# Mutating a minibinder against DNA polymerase III subunit chi

Our target was DNA polymerase III subunit chi from Betaproteobacteria, possibly a single domain of it.

Target sequence: MTYIDFYFNVENKFNKIHEILEKEIFRKRKIYISVSDLNGAELLSDFLYSAAVTSFLPHMIGSYEERAPVHIDWEHKSLSDDFMVNLKSDIPPSFSRYLRLIEIVSNDDEDKKKARDRLKFYRDRGYEIKLIDVTKEI

Starting binder: MSNKEIKEAMNKAYVEFMRDLEDGDLSIEEIKKAAKFYLEIAEGLKEKAKENGDKKLAQNAIGLINLLKREKAEHIEKKLQ

Computed backbone of the complex, before any changes:
Amino acid sequence: MTYIDFYFNVENKFNKIHEILEKEIFRKRKIYISVSDLNGAELLSDFLYSAAVTSFLPHMIGSYEERAPVHIDWEHKSLSDDFMVNLKSDIPPSFSRYLRLIEIVSNDDEDKKKARDRLKFYRDRGYEIKLIDVTKEI
Amino acid sequence: MSNKEIKEAMNKAYVEFMRDLEDGDLSIEEIKKAAKFYLEIAEGLKEKAKENGDKKLAQNAIGLINLLKREKAEHIEKKLQ
């Protein structure tokens, strides 16, 4: 059964994603990142290339490559990745096929409102949810 | 070479090296030769990013170089076990 990590009070979603990707790629995990469209994928990719450290996070946009650790897409088509990161406001289709679903919620009121709807959806269906307040991480 | 093309080449270099490492039954010497080939490509991409004036992309290319070296070392270590 899929485990759900729900990060909240996140000031910069892309910084949090970069942090998660570095950790999970080191652990040899494959990550699918669900975005709304190509523009959203390109914005995230540009951020990953411009992060202020000498690190490279191999990733594909809109296509699948088995040897790539990260896939960023706006259409659901990858089934072999280990974890999903949801950057959309809807319940991700087929999220239950992943070992872990990662939800990231900013301090924006509309984002929080939509995230509460998703949280209720997961709770009503009995998923195991870990709520992570990023302001309490050191 | 455009910054977009540099980024695509960086991903391609990593993917192709991993395919060689994981799909091939390479000897230690073959691993070293493959790594040398892709490290030279990555060094060239770093220089192209510098020529384009994109210091952040050049730093990212250093990250690729480090990642390729790490994968090389891990796979050699597996052969010694």

Every structure and every verdict on binding here came from a prediction, and nothing was measured.

## E22I

Let's begin in the binder's first helix, where Glu22 lay against the target's Arg67 and formed a salt bridge with it. The mutation to isoleucine improved predicted binding, and this candidate became the working design.

Ile22 gave up the bridge but still touched Arg67. Remember that arginine has a hydrocarbon stem, which may have made a nonpolar neighbor more useful than an exposed charge pair.

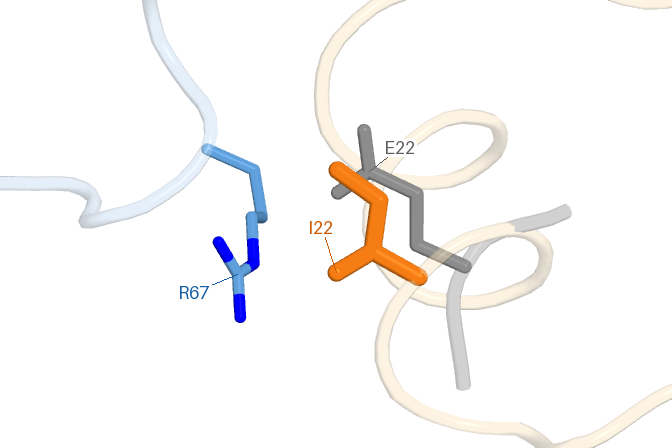
E22I beside the target's Arg67, with the old side chain gray, the new one orange and target residues blue. Only one of the repeated predictions is pictured each time, with dashes for its possible hydrogen bonds; the text follows the consensus of the predictions, so the two can differ.

## K7Q

The binder's Lys7 paired with the target's Asp46, rested on Tyr49 and hydrogen-bonded to that tyrosine's backbone. Glutamine here was predicted to be neutral, so the working design stood.

Gln7 kept both Tyr49 interactions, while the binder's Lys4 took over Asp46, which probably made up for the lost charge. Farther away, the binder's Arg70 met the target's Phe26.

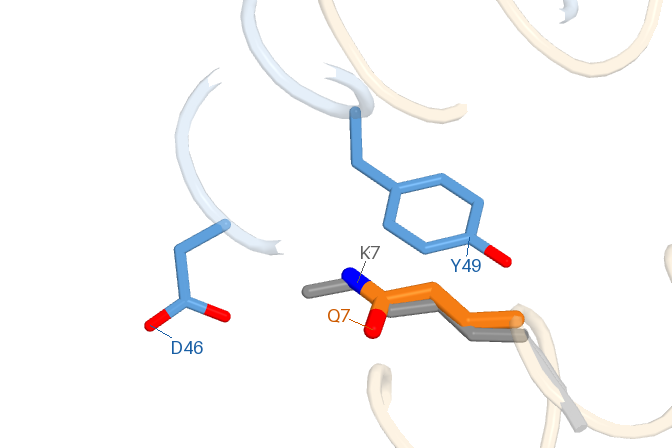
K7Q with the target's Asp46 and Tyr49.

## N11Q + Y14V + R19W

On the binder, Asn11 hydrogen-bonded to the target's Tyr49 and the backbone of His59, Tyr14 covered Pro58 and Pro69, and Arg19 bridged to Glu65 while touching Arg67. The candidate came out far behind in the prediction and was dropped.

Gln11 actually extended its contacts, reaching Phe56 and Pro58. But Val14 lost Pro69, and Trp19 retained only Arg67. Removing an aromatic ring from the prolines was a plausible cost, although we couldn't separate the mutations.

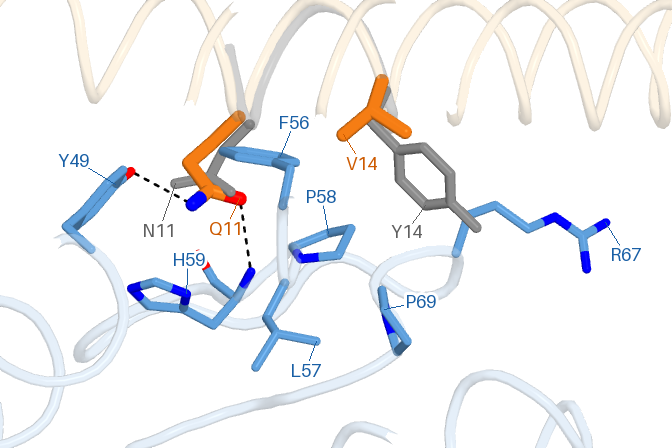
N11Q and Y14V near the target's Tyr49, Phe56, Pro58, His59 and Pro69.

## R19A + E51K + L64F

Here the binder's Arg19, partner to the target's Glu65 and Arg67, changed along with Glu51, which had no lasting target contact, and Leu64, which sat on the target's Phe56. Predicted binding was unchanged, and we kept the working design.

Ala19 lost the salt bridge and only grazed Arg67, while Lys51 stayed out of the interface. Phe64 still met Phe56, and the binder's Met10 gained Tyr49. The bridge looked dispensable, unless another change compensated.

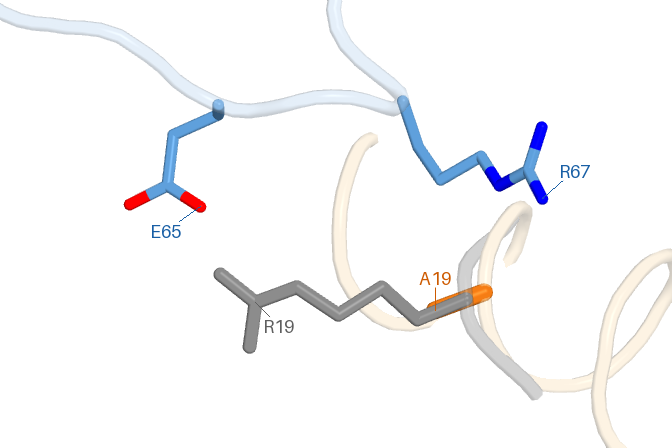
R19A with the target's Glu65 and Arg67.

## V15I + Q59N + N60K

The binder's Val15 touched the target's Glu65 and Ala68. In the third helix, Gln59 touched the target's Val53, and Asn60 leaned on Tyr49 and hydrogen-bonded to its backbone. The calculation favored this candidate, and all three mutations entered the working design.

Ile15 kept the same neighbors, and Asn59 only brushed Thr54. Now consider Lys60: still against Tyr49, it hydrogen-bonded to the target's His18 and the backbones of Leu48, Val53 and Ser55. The binder's Arg70 also gained Phe26. A long side chain ending in an ammonium group suits a cluster of backbone carbonyls, so Lys60 was the likeliest contributor, though it was never tested alone.

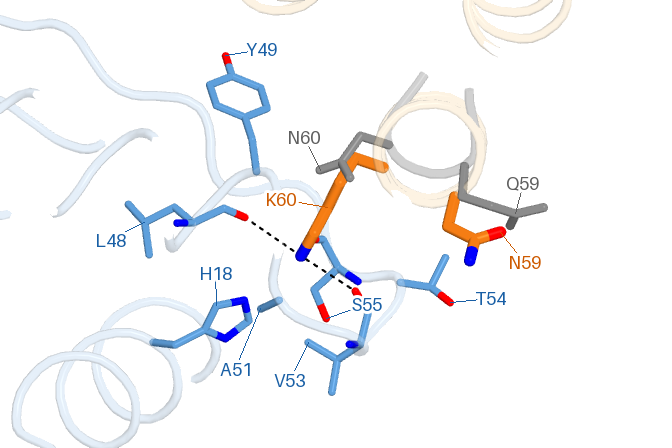
N60K and Q59N among the target's His18, Leu48, Tyr49, Val53, Thr54 and Ser55.

## K7Q + D20L + E47K

By now the binder's Lys7 held only the target's Tyr49, through packing and a backbone hydrogen bond. Asp20 and Glu47 of the binder had no stable target partners. These mutations were predicted to be harmless but brought no gain, and none was adopted.

Gln7 preserved the Tyr49 contacts, and Leu20 and Lys47 remained uninvolved, which probably explained the result. Elsewhere, the binder's Lys4 found Asp46, Lys60 touched Ala51, and Arg70 approached the similarly charged Lys28 of the target.

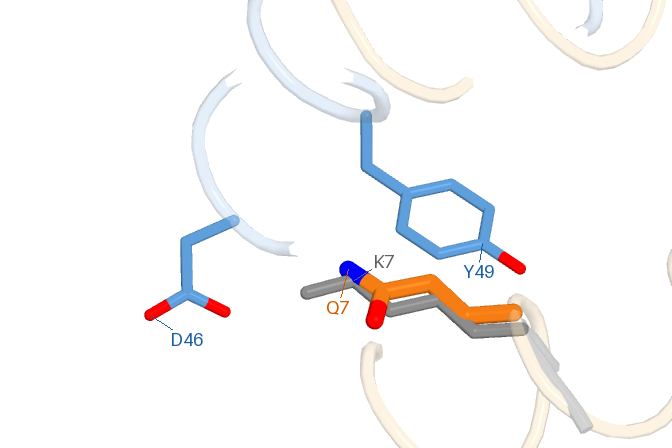
K7Q alongside the target's Asp46 and Tyr49.

## R19T

This time the binder's Arg19 changed alone, putting its bridge to the target's Glu65 and its contact with Arg67 at stake. The candidate came out level in the prediction, leaving the working design in place.

Thr19 lost the bridge and scarcely reached Arg67, while the binder's Arg70 again neared Lys28. Together with the alanine result, this suggested that the Glu65 bridge was worth little, perhaps because water competes well for exposed charges.

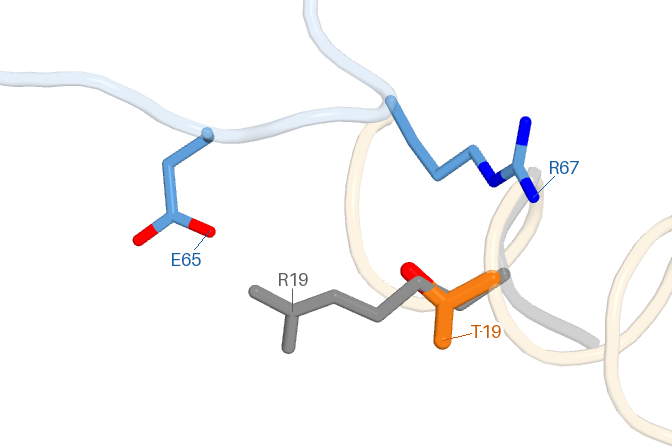
R19T beside the target's Glu65 and Arg67.

## K7Q + A9G + N11L

The binder's Lys7 still engaged the target's Tyr49, Ala9 had no consistent target contact, and Asn11 hydrogen-bonded to the backbone of the target's His59. This combination was predicted to be beneficial, and it became our working design.

Leu11 traded the hydrogen bond for packing against Pro58 and His59. Gln7 kept Tyr49, Gly9 stayed clear of the target, and the neighboring changes seen with K7Q + D20L + E47K returned. Since K7Q had been neutral, leucine covering those rings was an attractive explanation, but we couldn't exclude a contribution from glycine.

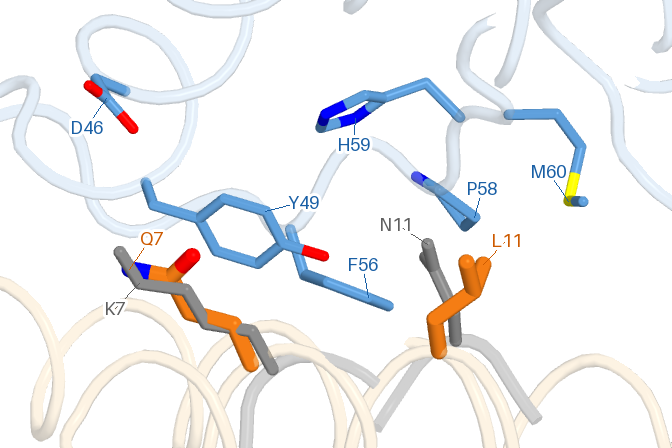
N11L and K7Q with the target's Asp46, Tyr49, Phe56, Pro58 and His59.

## R70W

The binder's Arg70 rested on the target's Phe26, close to the positive charge of Lys28. With tryptophan there, predicted binding was reduced, so arginine stayed.

Trp70 packed against both residues and removed the like-charge pairing, which you might have expected to help. The contacts didn't explain the loss.

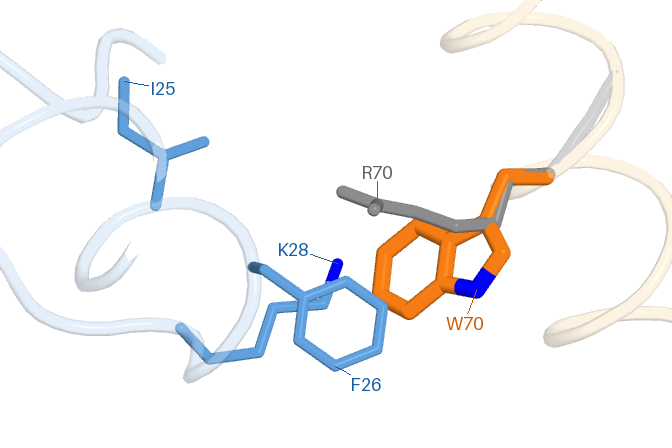
R70W near the target's Ile25, Phe26 and Lys28.

## K60H + L64F + R70W

The binder's Lys60 bonded to the target's His18 and the backbones of Leu48, Val53 and Ser55. Leu64 touched the target's Phe56, and Arg70 lay by Phe26 and Lys28. The calculation strongly disfavored this candidate, and we discarded it.

His60 bonded to the backbones of Tyr49, Ala51 and Ser55, losing the bonds to His18, Leu48 and Val53. Phe64 kept Phe56, and Trp70 behaved as before. The binder's Tyr14 gained Phe56, but Gln7 lost its hydrogen bond. Because R70W alone had cost less and L64F had been tolerated in another combination, histidine's shorter reach was a likely extra penalty.

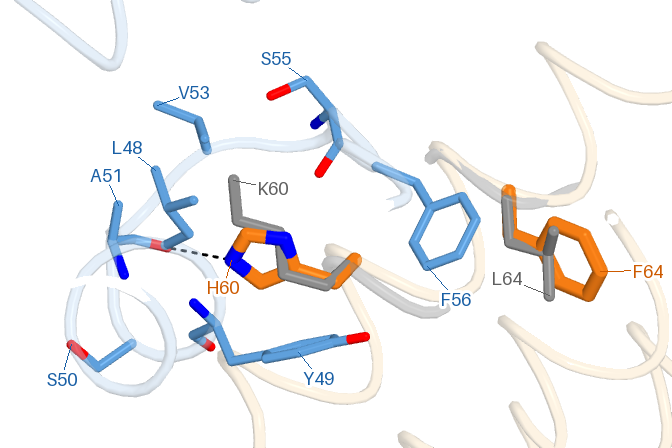
K60H and L64F with the target's Leu48, Tyr49, Ala51, Val53, Ser55 and Phe56.

## L67M

Leu67 of the binder sat against the target's Pro58. Methionine made no real difference to predicted binding and wasn't carried forward.

Met67 reached Phe56 as well as Pro58, and the binder's Arg70 no longer lay near Lys28. Apparently either nonpolar side chain covered this spot adequately.

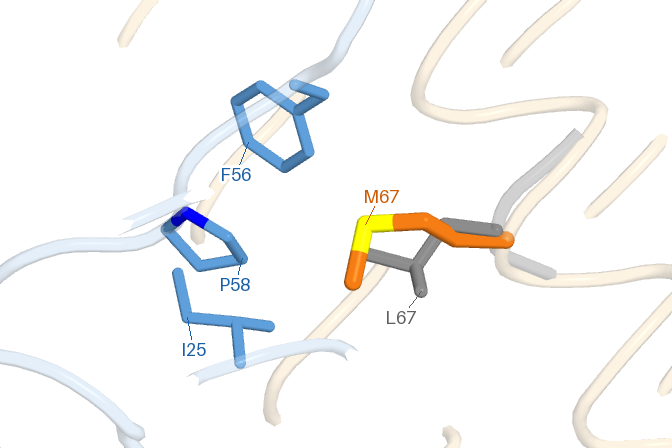
L67M with the target's Ile25, Phe56 and Pro58.

## D23Y + G63N + R70W

The binder's Asp23 formed a salt bridge with the target's Arg67, Gly63 just skimmed Thr54 and Phe56, and Arg70 neighbored Phe26 and Lys28. These mutations were predicted to be severely deleterious and were set aside.

The binder could not be placed reliably, so we had no new contacts to read. Asparagine may have crowded a gap that only glycine fitted, but the loss of Asp23's charge and the already unfavorable R70W could also have contributed.

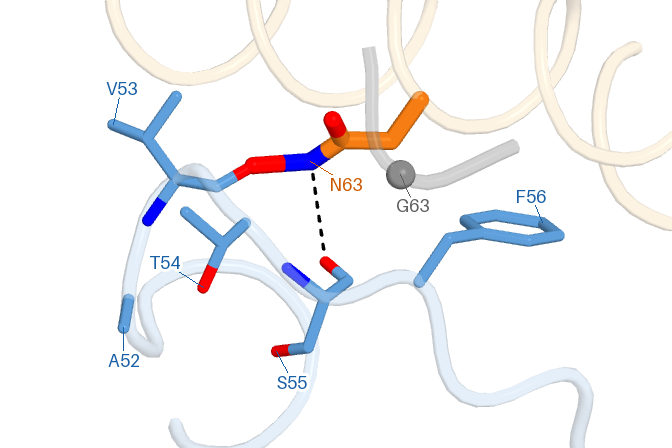
G63N beside the target's Val53, Thr54, Ser55 and Phe56.

## Q7K

Next came a reversal at the binder's Gln7, which lay on the target's Tyr49 and bonded to its backbone. Restoring lysine was predicted to be neutral, and glutamine remained.

Lys7 stayed on Tyr49 without the hydrogen bond and reclaimed Asp46, while the binder's Lys4 let go. The two lysines seemed to be interchangeable partners for that aspartate.

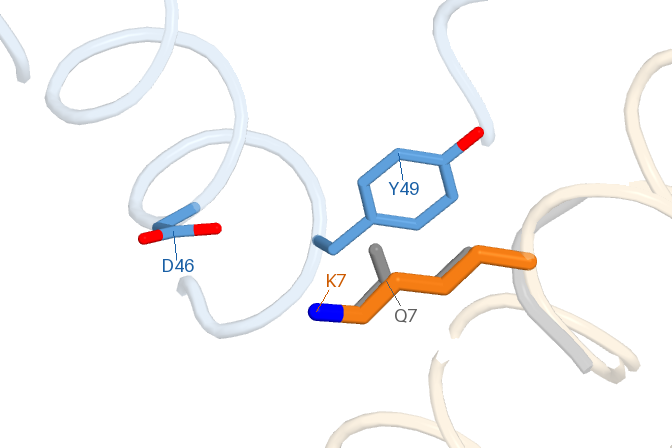
Q7K with the target's Asp46 and Tyr49.

## I22V + K56A + E71Y

On the binder, Ile22 touched the target's Arg67, Lys56 touched Ser50, and Glu71 paired with Lys28. The candidate finished neither ahead nor behind in the prediction, so the working design held.

Val22 and Ala56 kept their partners, and Tyr71 replaced the salt bridge with packing on Lys28. The binder's Tyr14 and Leu67 gained the target's Phe56, and Gly63 made a backbone-to-backbone hydrogen bond with Thr54. These gains may have offset small losses.

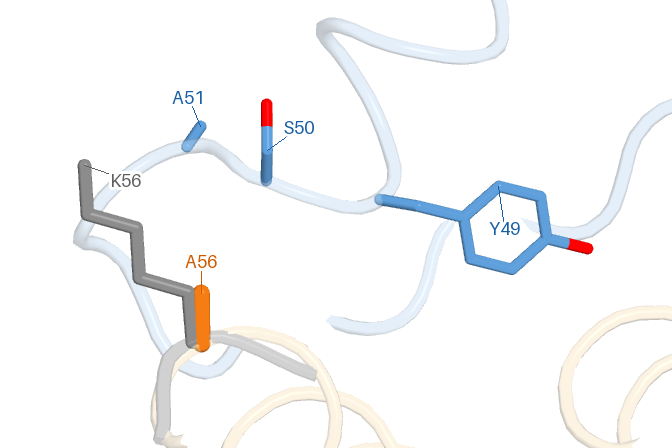
K56A near the target's Tyr49, Ser50 and Ala51.

## Y14E + K60L + L64T

The binder's Tyr14 covered the target's Pro58, Lys60 held its network around His18 and the Leu48 to Ser55 stretch, and Leu64 met Phe56. Predicted binding fell sharply, and we kept none of these mutations.

No trustworthy pose emerged. Leucine cannot make lysine's side-chain hydrogen bonds, and glutamate and threonine are poorer partners for nonpolar rings, so any of these could have mattered.

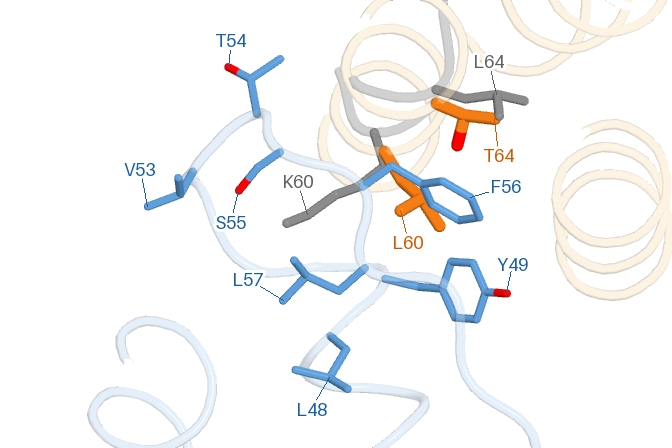
K60L and L64T, laid onto the earlier design's pose, with the target's Leu48, Tyr49, Val53, Ser55 and Phe56.

## L64K + R70I + E71Q

The binder's Leu64 lay on the target's Phe56, Arg70 on Phe26 near Lys28, and Glu71 bridged to Lys28. This candidate was predicted to be very harmful and was not retained.

Its placement was too uncertain to assign contacts. Putting a charge against Phe56 was a reasonable suspect, since only leucine and phenylalanine had been tolerated at binder position 64, but the other mutations shared the suspicion.

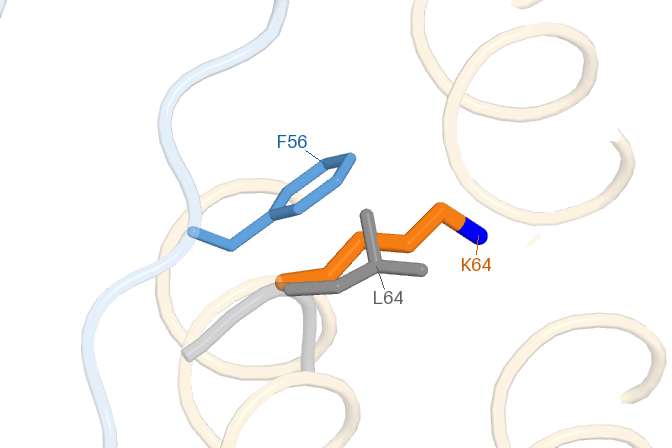
L64K beside the target's Phe56.

## What the predictions favored

The best design came from K7Q + A9G + N11L, on top of E22I and V15I + Q59N + N60K. It came out far ahead of the start in the prediction, with a confidently modelled interface.

Final binder: MSNKEIQEGMLKAYIEFMRDLIDGDLSIEEIKKAAKFYLEIAEGLKEKAKENGDKKLANKAIGLINLLKREKAEHIEKKLQ

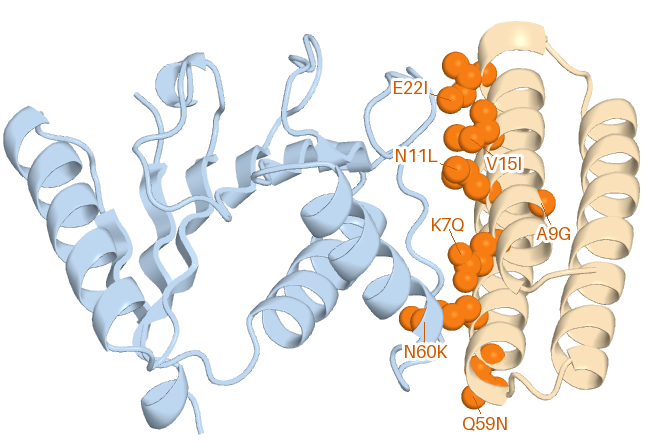
The final complex, with the target pale blue, the binder pale orange and side chains that differ from the start as orange spheres.

So what did this target want? The predictions favored nonpolar cover over its Phe56, Pro58 and His59, supplied by the binder's Met10, Leu11, Tyr14, Leu64 and Leu67. They favored lysine at binder position 60, reaching the target's His18 and nearby backbone, and isoleucine at 22 against the target's Arg67. Of the adopted mutations, only E22I showed a predicted gain on its own.

Several salt bridges looked negotiable. Binder position 7 accepted lysine or glutamine against the target's Tyr49, position 19 accepted small side chains, and position 71 accepted tyrosine in one combination.

The calculation disfavored tryptophan at binder position 70, where arginine did better. With less certainty, because these changes came in groups, it also argued against replacing Lys60, shrinking or charging Tyr14, making position 64 polar, and enlarging Gly63 while giving up Asp23.